# Mutating a minibinder against a Bdellovibrionales oligoribonuclease

A tryptophan sits on a helix at one edge of this site on oligoribonuclease from Bdellovibrionales, with a loop leucine nearby and a cluster of lysines farther along. Every structure and outcome here was computed, not measured at the bench.

The target: MKLLWLDLEMSGLDPDKDVILEVAAIVTNKDLEEVASFNKVIHHGEFRLQGMDEWNTTHHQASGLWNSVLNSKESLEQVEESLLKFLDQFFKPNEKIFLAGNSIYHDRNFIKKYMKSLEQRLHHRLLDVSSWKLIFFNNHNIQYKKQNTHRALDDTKESIAELQHYMSFCDFKKKKEE

The starting binder: MTKSEIKEEIAQYKADLKVVEAFLADAYAERAELLREQGYSAYGSDAMQVLLAEIYYLENRQLDFEMQIHILQQELAQ

The two are predicted to dock like this:
Amino acid sequence: MKLLWLDLEMSGLDPDKDVILEVAAIVTNKDLEEVASFNKVIHHGEFRLQGMDEWNTTHHQASGLWNSVLNSKESLEQVEESLLKFLDQFFKPNEKIFLAGNSIYHDRNFIKKYMKSLEQRLHHRLLDVSSWKLIFFNNHNIQYKKQNTHRALDDTKESIAELQHYMSFCDFKKKKEE
Amino acid sequence: MTKSEIKEEIAQYKADLKVVEAFLADAYAERAELLREQGYSAYGSDAMQVLLAEIYYLENRQLDFEMQIHILQQELAQ
């Protein structure tokens, strides 16, 4: 099955108070191979960014995202439109798209608030790598070593690699049954 | 990585873990307040659903940091 892997960078944790700053997305095929990627920064004014807590301010300034947000020429609406056009290359208009990532339900709440056209394209089911992490670490002591990337698109790639890592410990005795 | 670099990275993850734990403590207190005010019917509210997603995200980050610390401690012992 095709999946839409997604990572959002936000100004904070609360979709009612906070905003989306950056979107990274990757479409994968049934073998978890990258088909295409999308990465855009959403413009916000300095007043919005100055409202973030110290932890978010420090991290977004250090990553360069703070400046990228100020310098972006793209609105939330333009980024959503671009993302929908990107998705139309890989998914039919009436096809419900399966969202995937790490703790992806959290990102979905921001999508529900801010990207309503995207939300209408999404299937209600999610693929969440954090569920695999929970079982593999606690029951089997299987761990995934994080790369120190600090880039939103690279973090999305890391979620895909994390799932691939867990699946490599599985024995698929019956791959085809025709 | 040198042993000094590994120790520094462990210290950074431990600092980040403390920040996540503080955010979790606040989120757990908010959940407890919603339950005190509304009982189990709180779980049907939009406010609780958003809060549960925040808790889920923070707990996943806590697990990630604990996992990375464990990996680095094993490397340091070698």
């Amino acid at each position: 099955m095709k999946l839409l892997w997604l990572d959002l960078e936000m100004s904070g944790l609360d979709p009612d108070k906070d905003v989306i700053l950056e979107v990274a997305a990757i479409v994968t095929n049934k073998d978890l191979e990258e088909v295409a990627s999308f990465n855009k920064v959403i413009h916000h004014g300095e007043f919005r960014l100055q409202g973030m807590d110290e932890w978010n301010t420090t991290h977004h300034q250090a990553s360069g995202l703070w400046n990228s947000v100020l310098n972006s020429k793209e609105s939330l609406e333009q980024v959503e439109e671009s993302l929908l056009k990107f998705l139309d290359q890989f998914f039919k208009p009436n096809e419900k798209i399966f969202l995937a990532g790490n703790s992806i339900y959290h990102d979905r709440n921001f999508i529900k608030k801010y990207m309503k056209s995207l939300e209408q394209r999404l299937h209600h089911r999610l693929l969440d790598v954090s569920s695999w992490k929970l079982i593999f670490f606690n029951n089997h002591n299987i761990q995934y070593k994080k790369q120190n990337t600090h880039r939103a698109l690279d973090d999305t790639k890391e979620s895909i690699a994390e799932l691939q890592h867990y699946m490599s410990f599985c024995d698929f005795k019956k791959k085809k049954e025709e | 990585m040198t042993k000094s670099e590994i120790k520094e990275e462990i210290a950074q993850y431990k600092a980040d873990l403390k920040v996540v734990e503080a955010f979790l403590a606040d989120a757990y207190a908010e959940r407890a307040e919603l339950l005190r005010e509304q009982g189990y019917s709180a779980y049907g509210s939009d406010a609780m659903q958003v809060l549960l997603a925040e808790i889920y995200y923070l707990e996943n980050r806590q697990l990630d940091f604990e996992m990375q610390i464990h990996i680095l401690q094993q490397e340091l012992a070698q």

The 78-residue minibinder lay across the site mainly through its third helix, with some help from its first. Each round mutated the baseline, meaning the best design so far.

## Round 1: Y56F + I71K

Binder Y56 hydrogen-bonded to target D128 and S130, while binder I71 rested against target Q143 and K145. Following Y56F + I71K, the predicted complex was far less stable, with no reliable binding pose. Losing the hydroxyl or putting a positive charge beside K145 could each have been responsible.

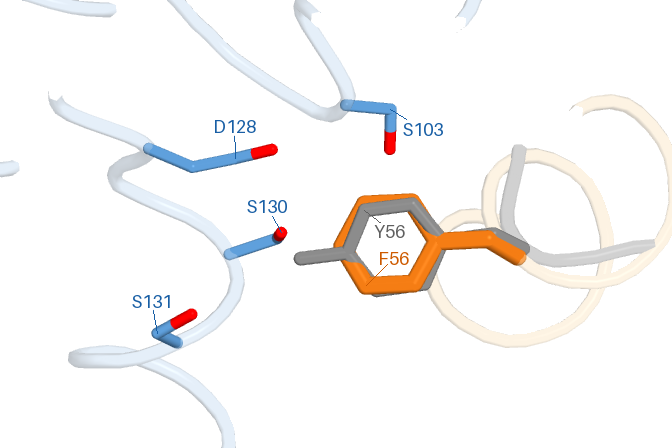
Y56F overlaid on the earlier design's pose near target D128 and S130, with the old side chain gray, the new one orange and target residues blue. Throughout, dashed lines are the polar contacts of just the one model drawn; only those that persist from model to model count as bonds in the text.

## Round 2: A53T + N60A

Binder A53 touched target Y105, and binder N60 hydrogen-bonded to target S103 and K133. Taking on both mutations meant a predicted loss of binding. T53 added contact with target H106 and a hydrogen bond to N109, but A60 only grazed the surface, and binder Y57 slipped off S103. The missing asparagine bonds may have outweighed the additions.

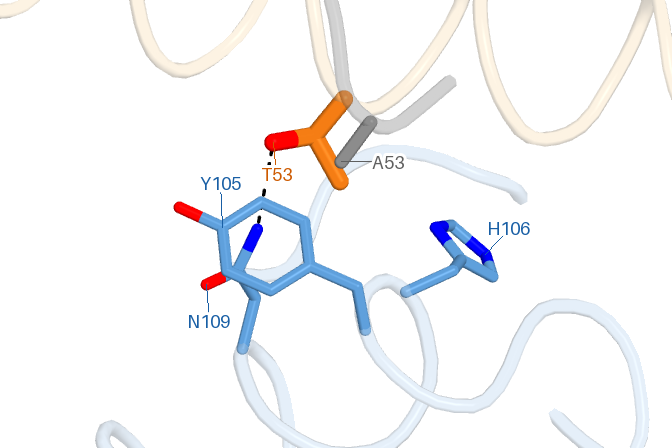
A53T beside target Y105, H106 and N109.

## Round 3: Q49Y + L58Y

Binder Q49 brushed target Y105 and N109, and binder L58 leaned on target L13. The computed consequence of making both tyrosine was a large loss. The binder found no dependable placement, perhaps because one or both rings lacked room.

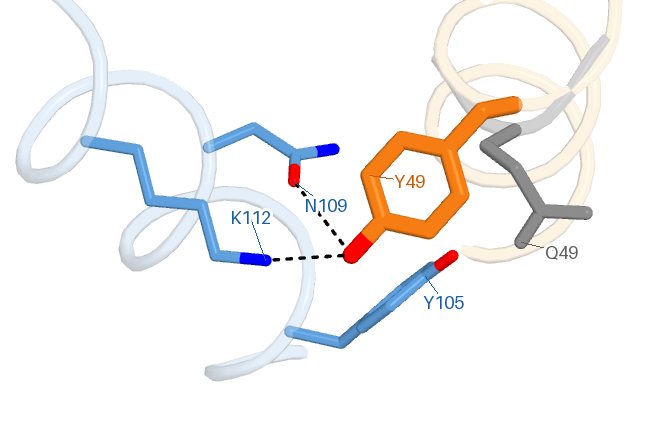
Q49Y near target Y105, N109 and K112.

## Round 4: E54Y + M67D

Binder E54 touched target L13, close to the like-charged D14. Binder M67 lay against target K133, F137 and Q143. With both mutations introduced, predicted affinity was severely compromised, and the pose became uncertain. A short, charged aspartate seems a poor partner for F137's ring, though the tyrosine may share the blame.

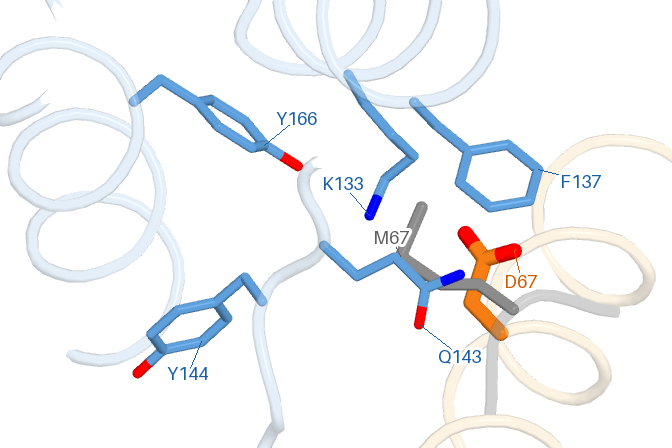
M67D among target K133, F137 and Q143.

## Round 5: N60G + L63M

Binder N60 bonded to target S103 and K133, while binder L63 nestled against target K133, L134 and F137. In a word, the prediction for this pair was worse. G60 hardly reached S103, and M63 lost F137. Glycine also tends to destabilize helices, so several explanations were open.

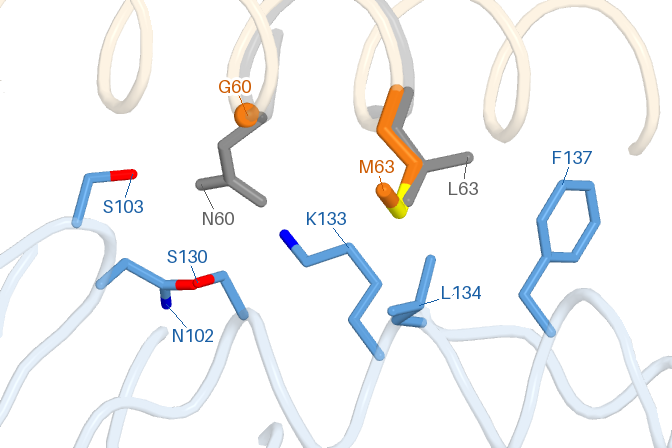
N60G and L63M with target S103, K133, L134 and F137.

## Round 6: V19L + A53Q

Binder V19, on the first helix, touched target W55, and binder A53 touched target Y105. Following these mutations, the modelled complex was much less stable. Both new side chains kept the old partners, and binder F23 even reached W55, so the contacts did not explain the drop.

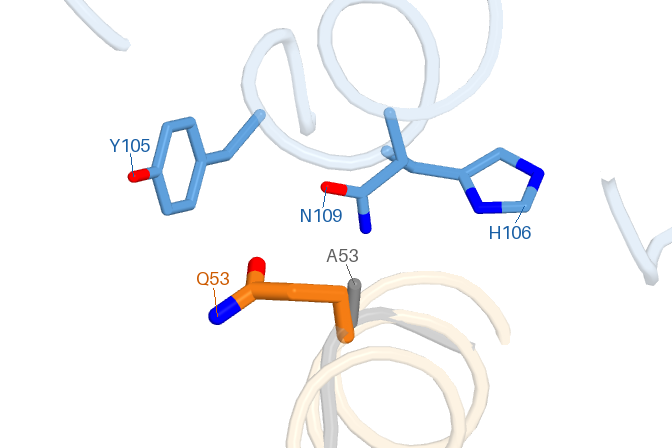
A53Q beside target Y105, H106 and N109.

## Round 7: Y57L + E75I

Binder Y57 spanned target L13, S103 and H106, and binder E75 formed a salt bridge with target K145. Swapping both for aliphatic residues was predicted to cost binding. L57 kept only H106 and I75 had no lasting partner, although binder Y56 picked up target Y105. Either the ring's reach or the charge pair could have mattered.

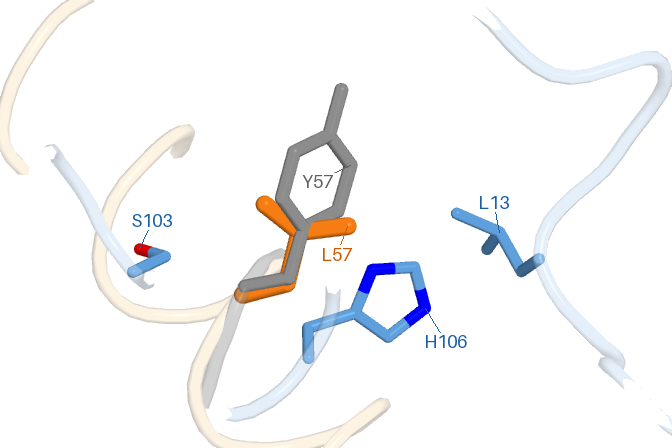
Y57L with target L13, S103 and H106.

## Round 8: M67F

Binder M67 fitted against target K133, F137 and Q143. Phenylalanine there came out as a loss in the predicted complex. F67 gave up Q143, and binder L63 lost its hold on F137. A rigid ring probably suited this shared patch less well than flexible methionine.

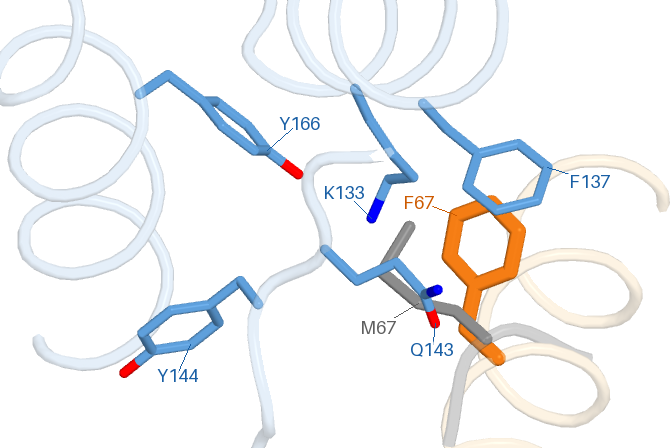
M67F among target K133, F137 and Q143.

## Round 9: N60F

Besides its hydrogen bonds to target S103 and K133, binder N60 pressed against target S130. Introduced alone, N60F compromised the predicted affinity. The ring kept S130 but could not make those bonds. Binder Y57 also left S103, while binder Y56 gained target Y105. This polar spot apparently needed more than bulk.

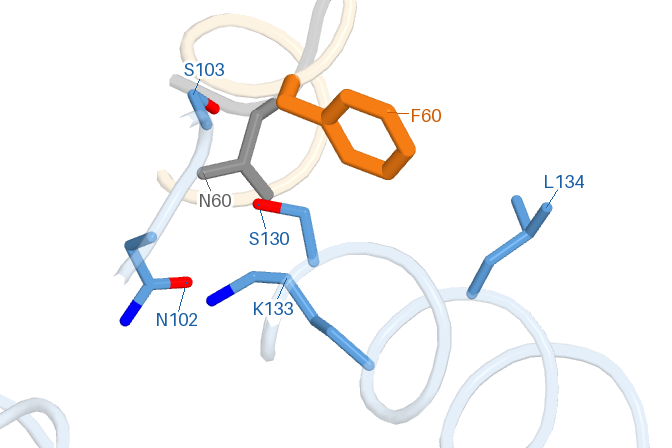
N60F near target S103, S130 and K133.

## Round 10: Q74E

Binder Q74 made only glancing contact with target Q143. The computed verdict on Q74E was roughly neutral, and the baseline stayed. E74 had no persistent partner, suggesting that this position lay outside the working interface.

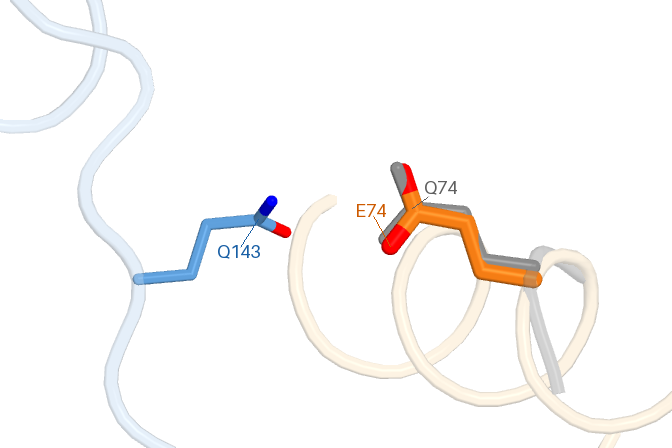
Q74E near target Q143.

## Round 11: Q49Y + N60L

Binder Q49 skimmed target Y105 and N109, while binder N60 bonded to target S103 and K133. Following this pair, the predicted complex was far less stable and had no trustworthy pose. Leucine resembles asparagine in size but lacks its polar amide. However, Q49Y also appeared in round 3's poor result, so either mutation could have been the cause.

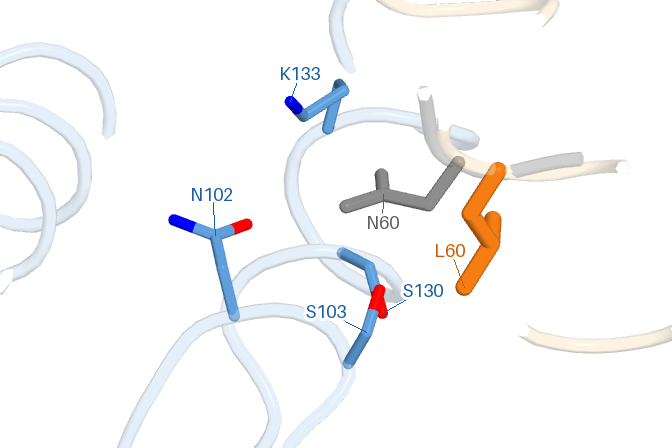
N60L near target S103, S130 and K133.

## Round 12: E54H

Binder E54 sat on target L13, with its negative charge near target D14. Histidine in its place brought a predicted loss of binding. H54 kept the L13 contact, hydrogen-bonded to that residue's backbone and removed the like-charge pairing. Those contacts looked favorable and left the result unexplained.

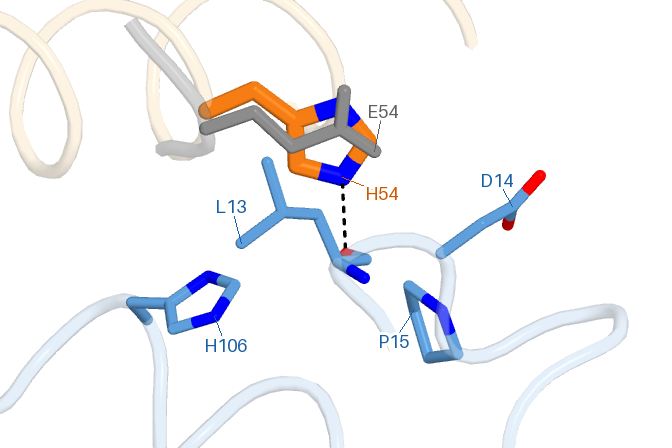
E54H beside target L13, D14 and P15.

## Round 13: Y56H

Binder Y56 lay against target D128 and hydrogen-bonded to it and to S130. The computed consequence of Y56H was a gain, making it the new baseline. H56 let go of D128, kept a bond to S130 and settled against target S103. A smaller ring that could still hydrogen-bond may have fitted better between the serines.

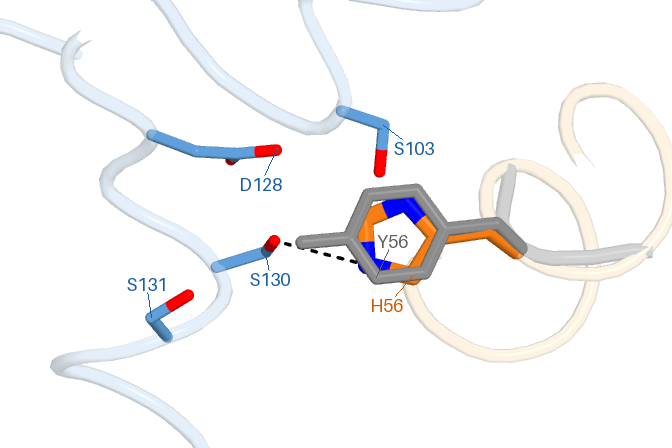
Y56H with target S103, D128 and S130.

## Round 14: V50I + E54K

Binder V50 touched target P15, and binder E54 still sat on target L13 near D14. Introduced together, these mutations improved predicted affinity, and both joined the baseline. I50 stayed on P15, while K54 stayed on L13 without the charge conflict. A fuller fit against the proline or a positive charge near D14 might have helped. Round 12 suggested that simply removing the acid was not enough.

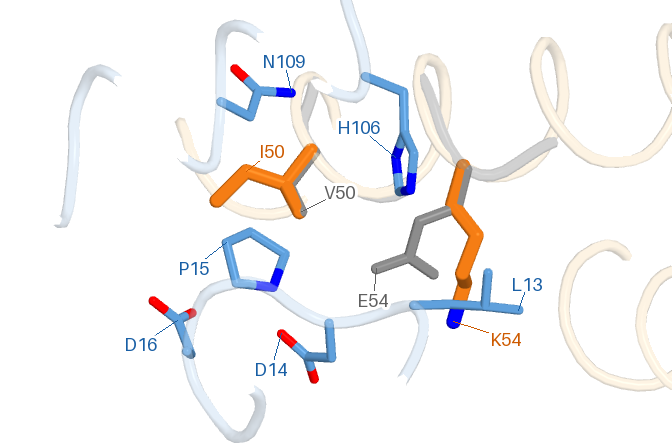
V50I and E54K beside target L13, D14 and P15.

## Round 15: D16Q + I50Y

Binder D16 lightly touched target W55 and H59, and binder I50 rested on target P15. Summed up in a word, the prediction was worse. Q16 remained peripheral, now also brushing target H150, while Y50 spread across target P15, D16 and N109. Wider contact did not pay off, and the contacts offered no clear reason.

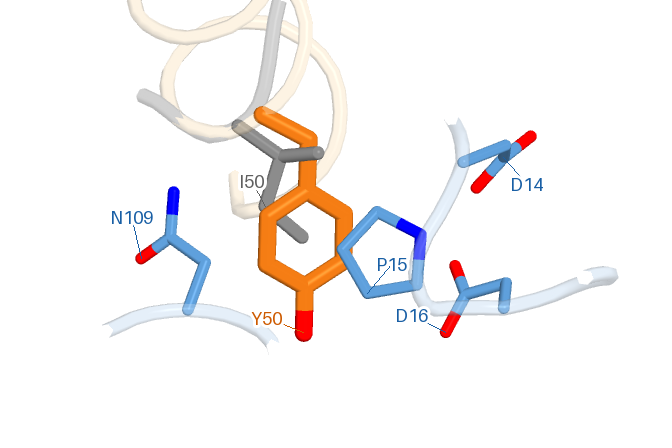
I50Y near target P15, D16 and N109.

## Round 16: V19W + F23K

On the binder's first helix, V19 touched target W55, and F23 by now touched target L13. Following V19W + F23K, the modelled complex was more stable, and both mutations were carried forward.

W19 bridged L13 and W55 and hydrogen-bonded to target D53. K23 kept the L13 contact and formed a salt bridge with D53. Elsewhere, binder Y13 met target N148, and binder K54 paired with target D14. Both new side chains combine a greasy body with a polar nitrogen, which plausibly suited a hydrophobic patch bordered by acids.

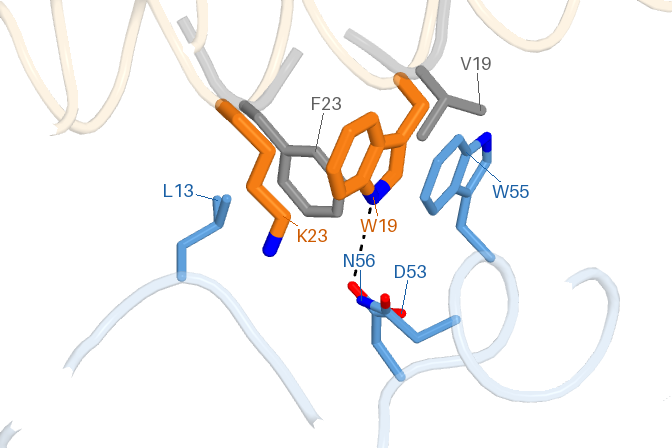
V19W and F23K with target L13, D53 and W55.

## Round 17: R61I + L63F

Binder R61 grazed target W55, N148 and H150, while binder L63 sat against target K133 and F137. Adopting both mutations was predicted to weaken binding. F63 kept its partners, but I61 had no consistent ones. Binder Y13 and Q68 lost hydrogen bonds to target N148 and the K146 backbone, respectively, and binder K54 lost its salt bridge. Such scattered losses hinted at a shift in the whole binder's seating.

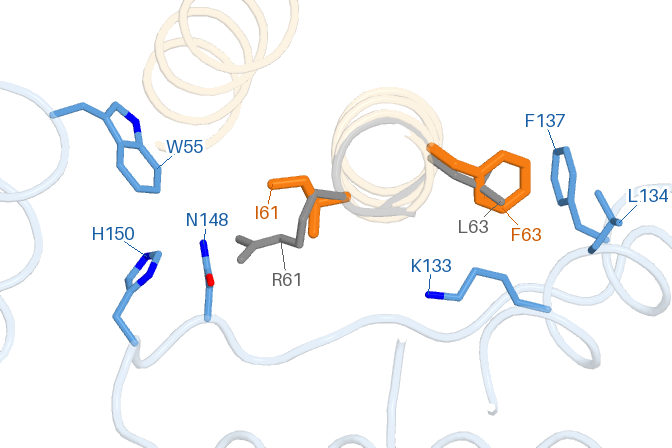
R61I and L63F with target W55, K133, F137, N148 and H150.

## Round 18: W19V + N60Y

Binder W19 engaged target L13, D53 and W55, and binder N60 now hydrogen-bonded to target N102 as well as S103 and K133. The computed consequence of this pair was a large loss.

V19 retained only W55. Y60 lay against the asparagine's former partners but hydrogen-bonded to target K146 instead. Binder H56 and the Y57 backbone gained bonds to S103, while binder Y13 lost its bond to target N148, K23 left L13, and K54 lost its salt bridge. Both mutations probably hurt, though neither was tested alone.

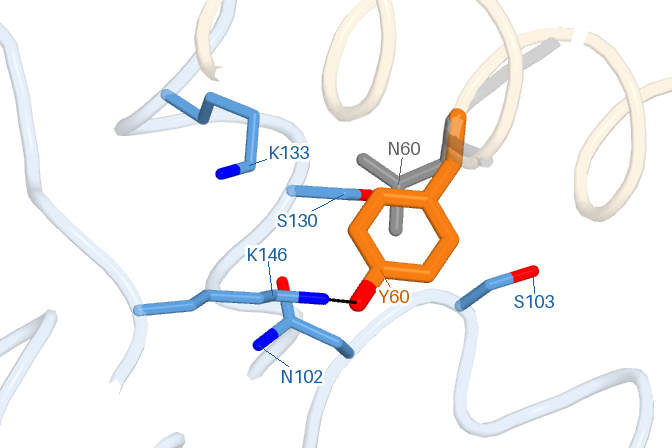
N60Y among target N102, S103, S130, K133 and K146.

## What this target wants

The best design came from round 16 and carried V19W + F23K + V50I + E54K + Y56H. Its predicted binding was far better than the start's, with a confidently modelled interface.

The final binder: MTKSEIKEEIAQYKADLKWVEAKLADAYAERAELLREQGYSAYGSDAMQILLAKIHYLENRQLDFEMQIHILQQELAQ

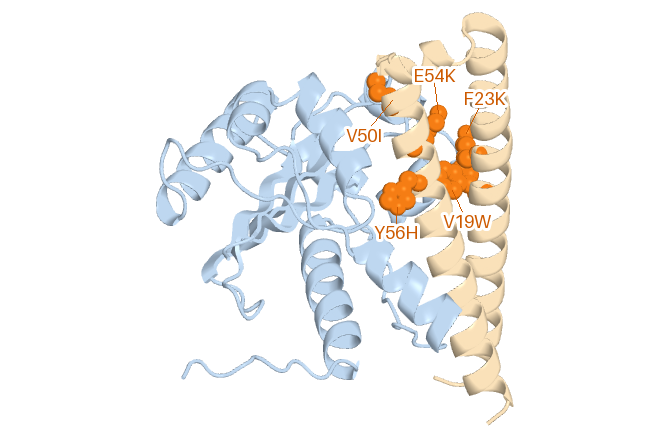
The final complex, with the target pale blue, the binder pale orange and side chains that differ from the start as orange spheres.

The predictions favor a small polar center, with binder N60 bonding to target N102, S103 and K133, and binder H56 bonding to target S130. Every design that replaced N60 fared worse, although only phenylalanine was tried alone.

Around target L13 and W55, they favor hydrophobic coverage that also answers the nearby acids. Binder W19 and K23 addressed target D53, and binder K54 paired with target D14. Binder Y57 and L58 completed the cover over L13, with I50 on target P15 and little A53 on target Y105. These assignments rest largely on paired mutations and modelled contacts.

Toward the other end, they favor aliphatic side chains, binder L63 and M67, against target F137. The best design also kept binder D64 and E75 opposite the target's lysines, Q68 bonded to the backbone of target Y144 and K146, and I71 against target Q143 and K145.

The predictions argue against a nonpolar residue at binder position 60, histidine at 54 and phenylalanine at 67. They also counsel caution with extra aromatic bulk at 49, 50, 58 and 63, each tried only alongside another mutation.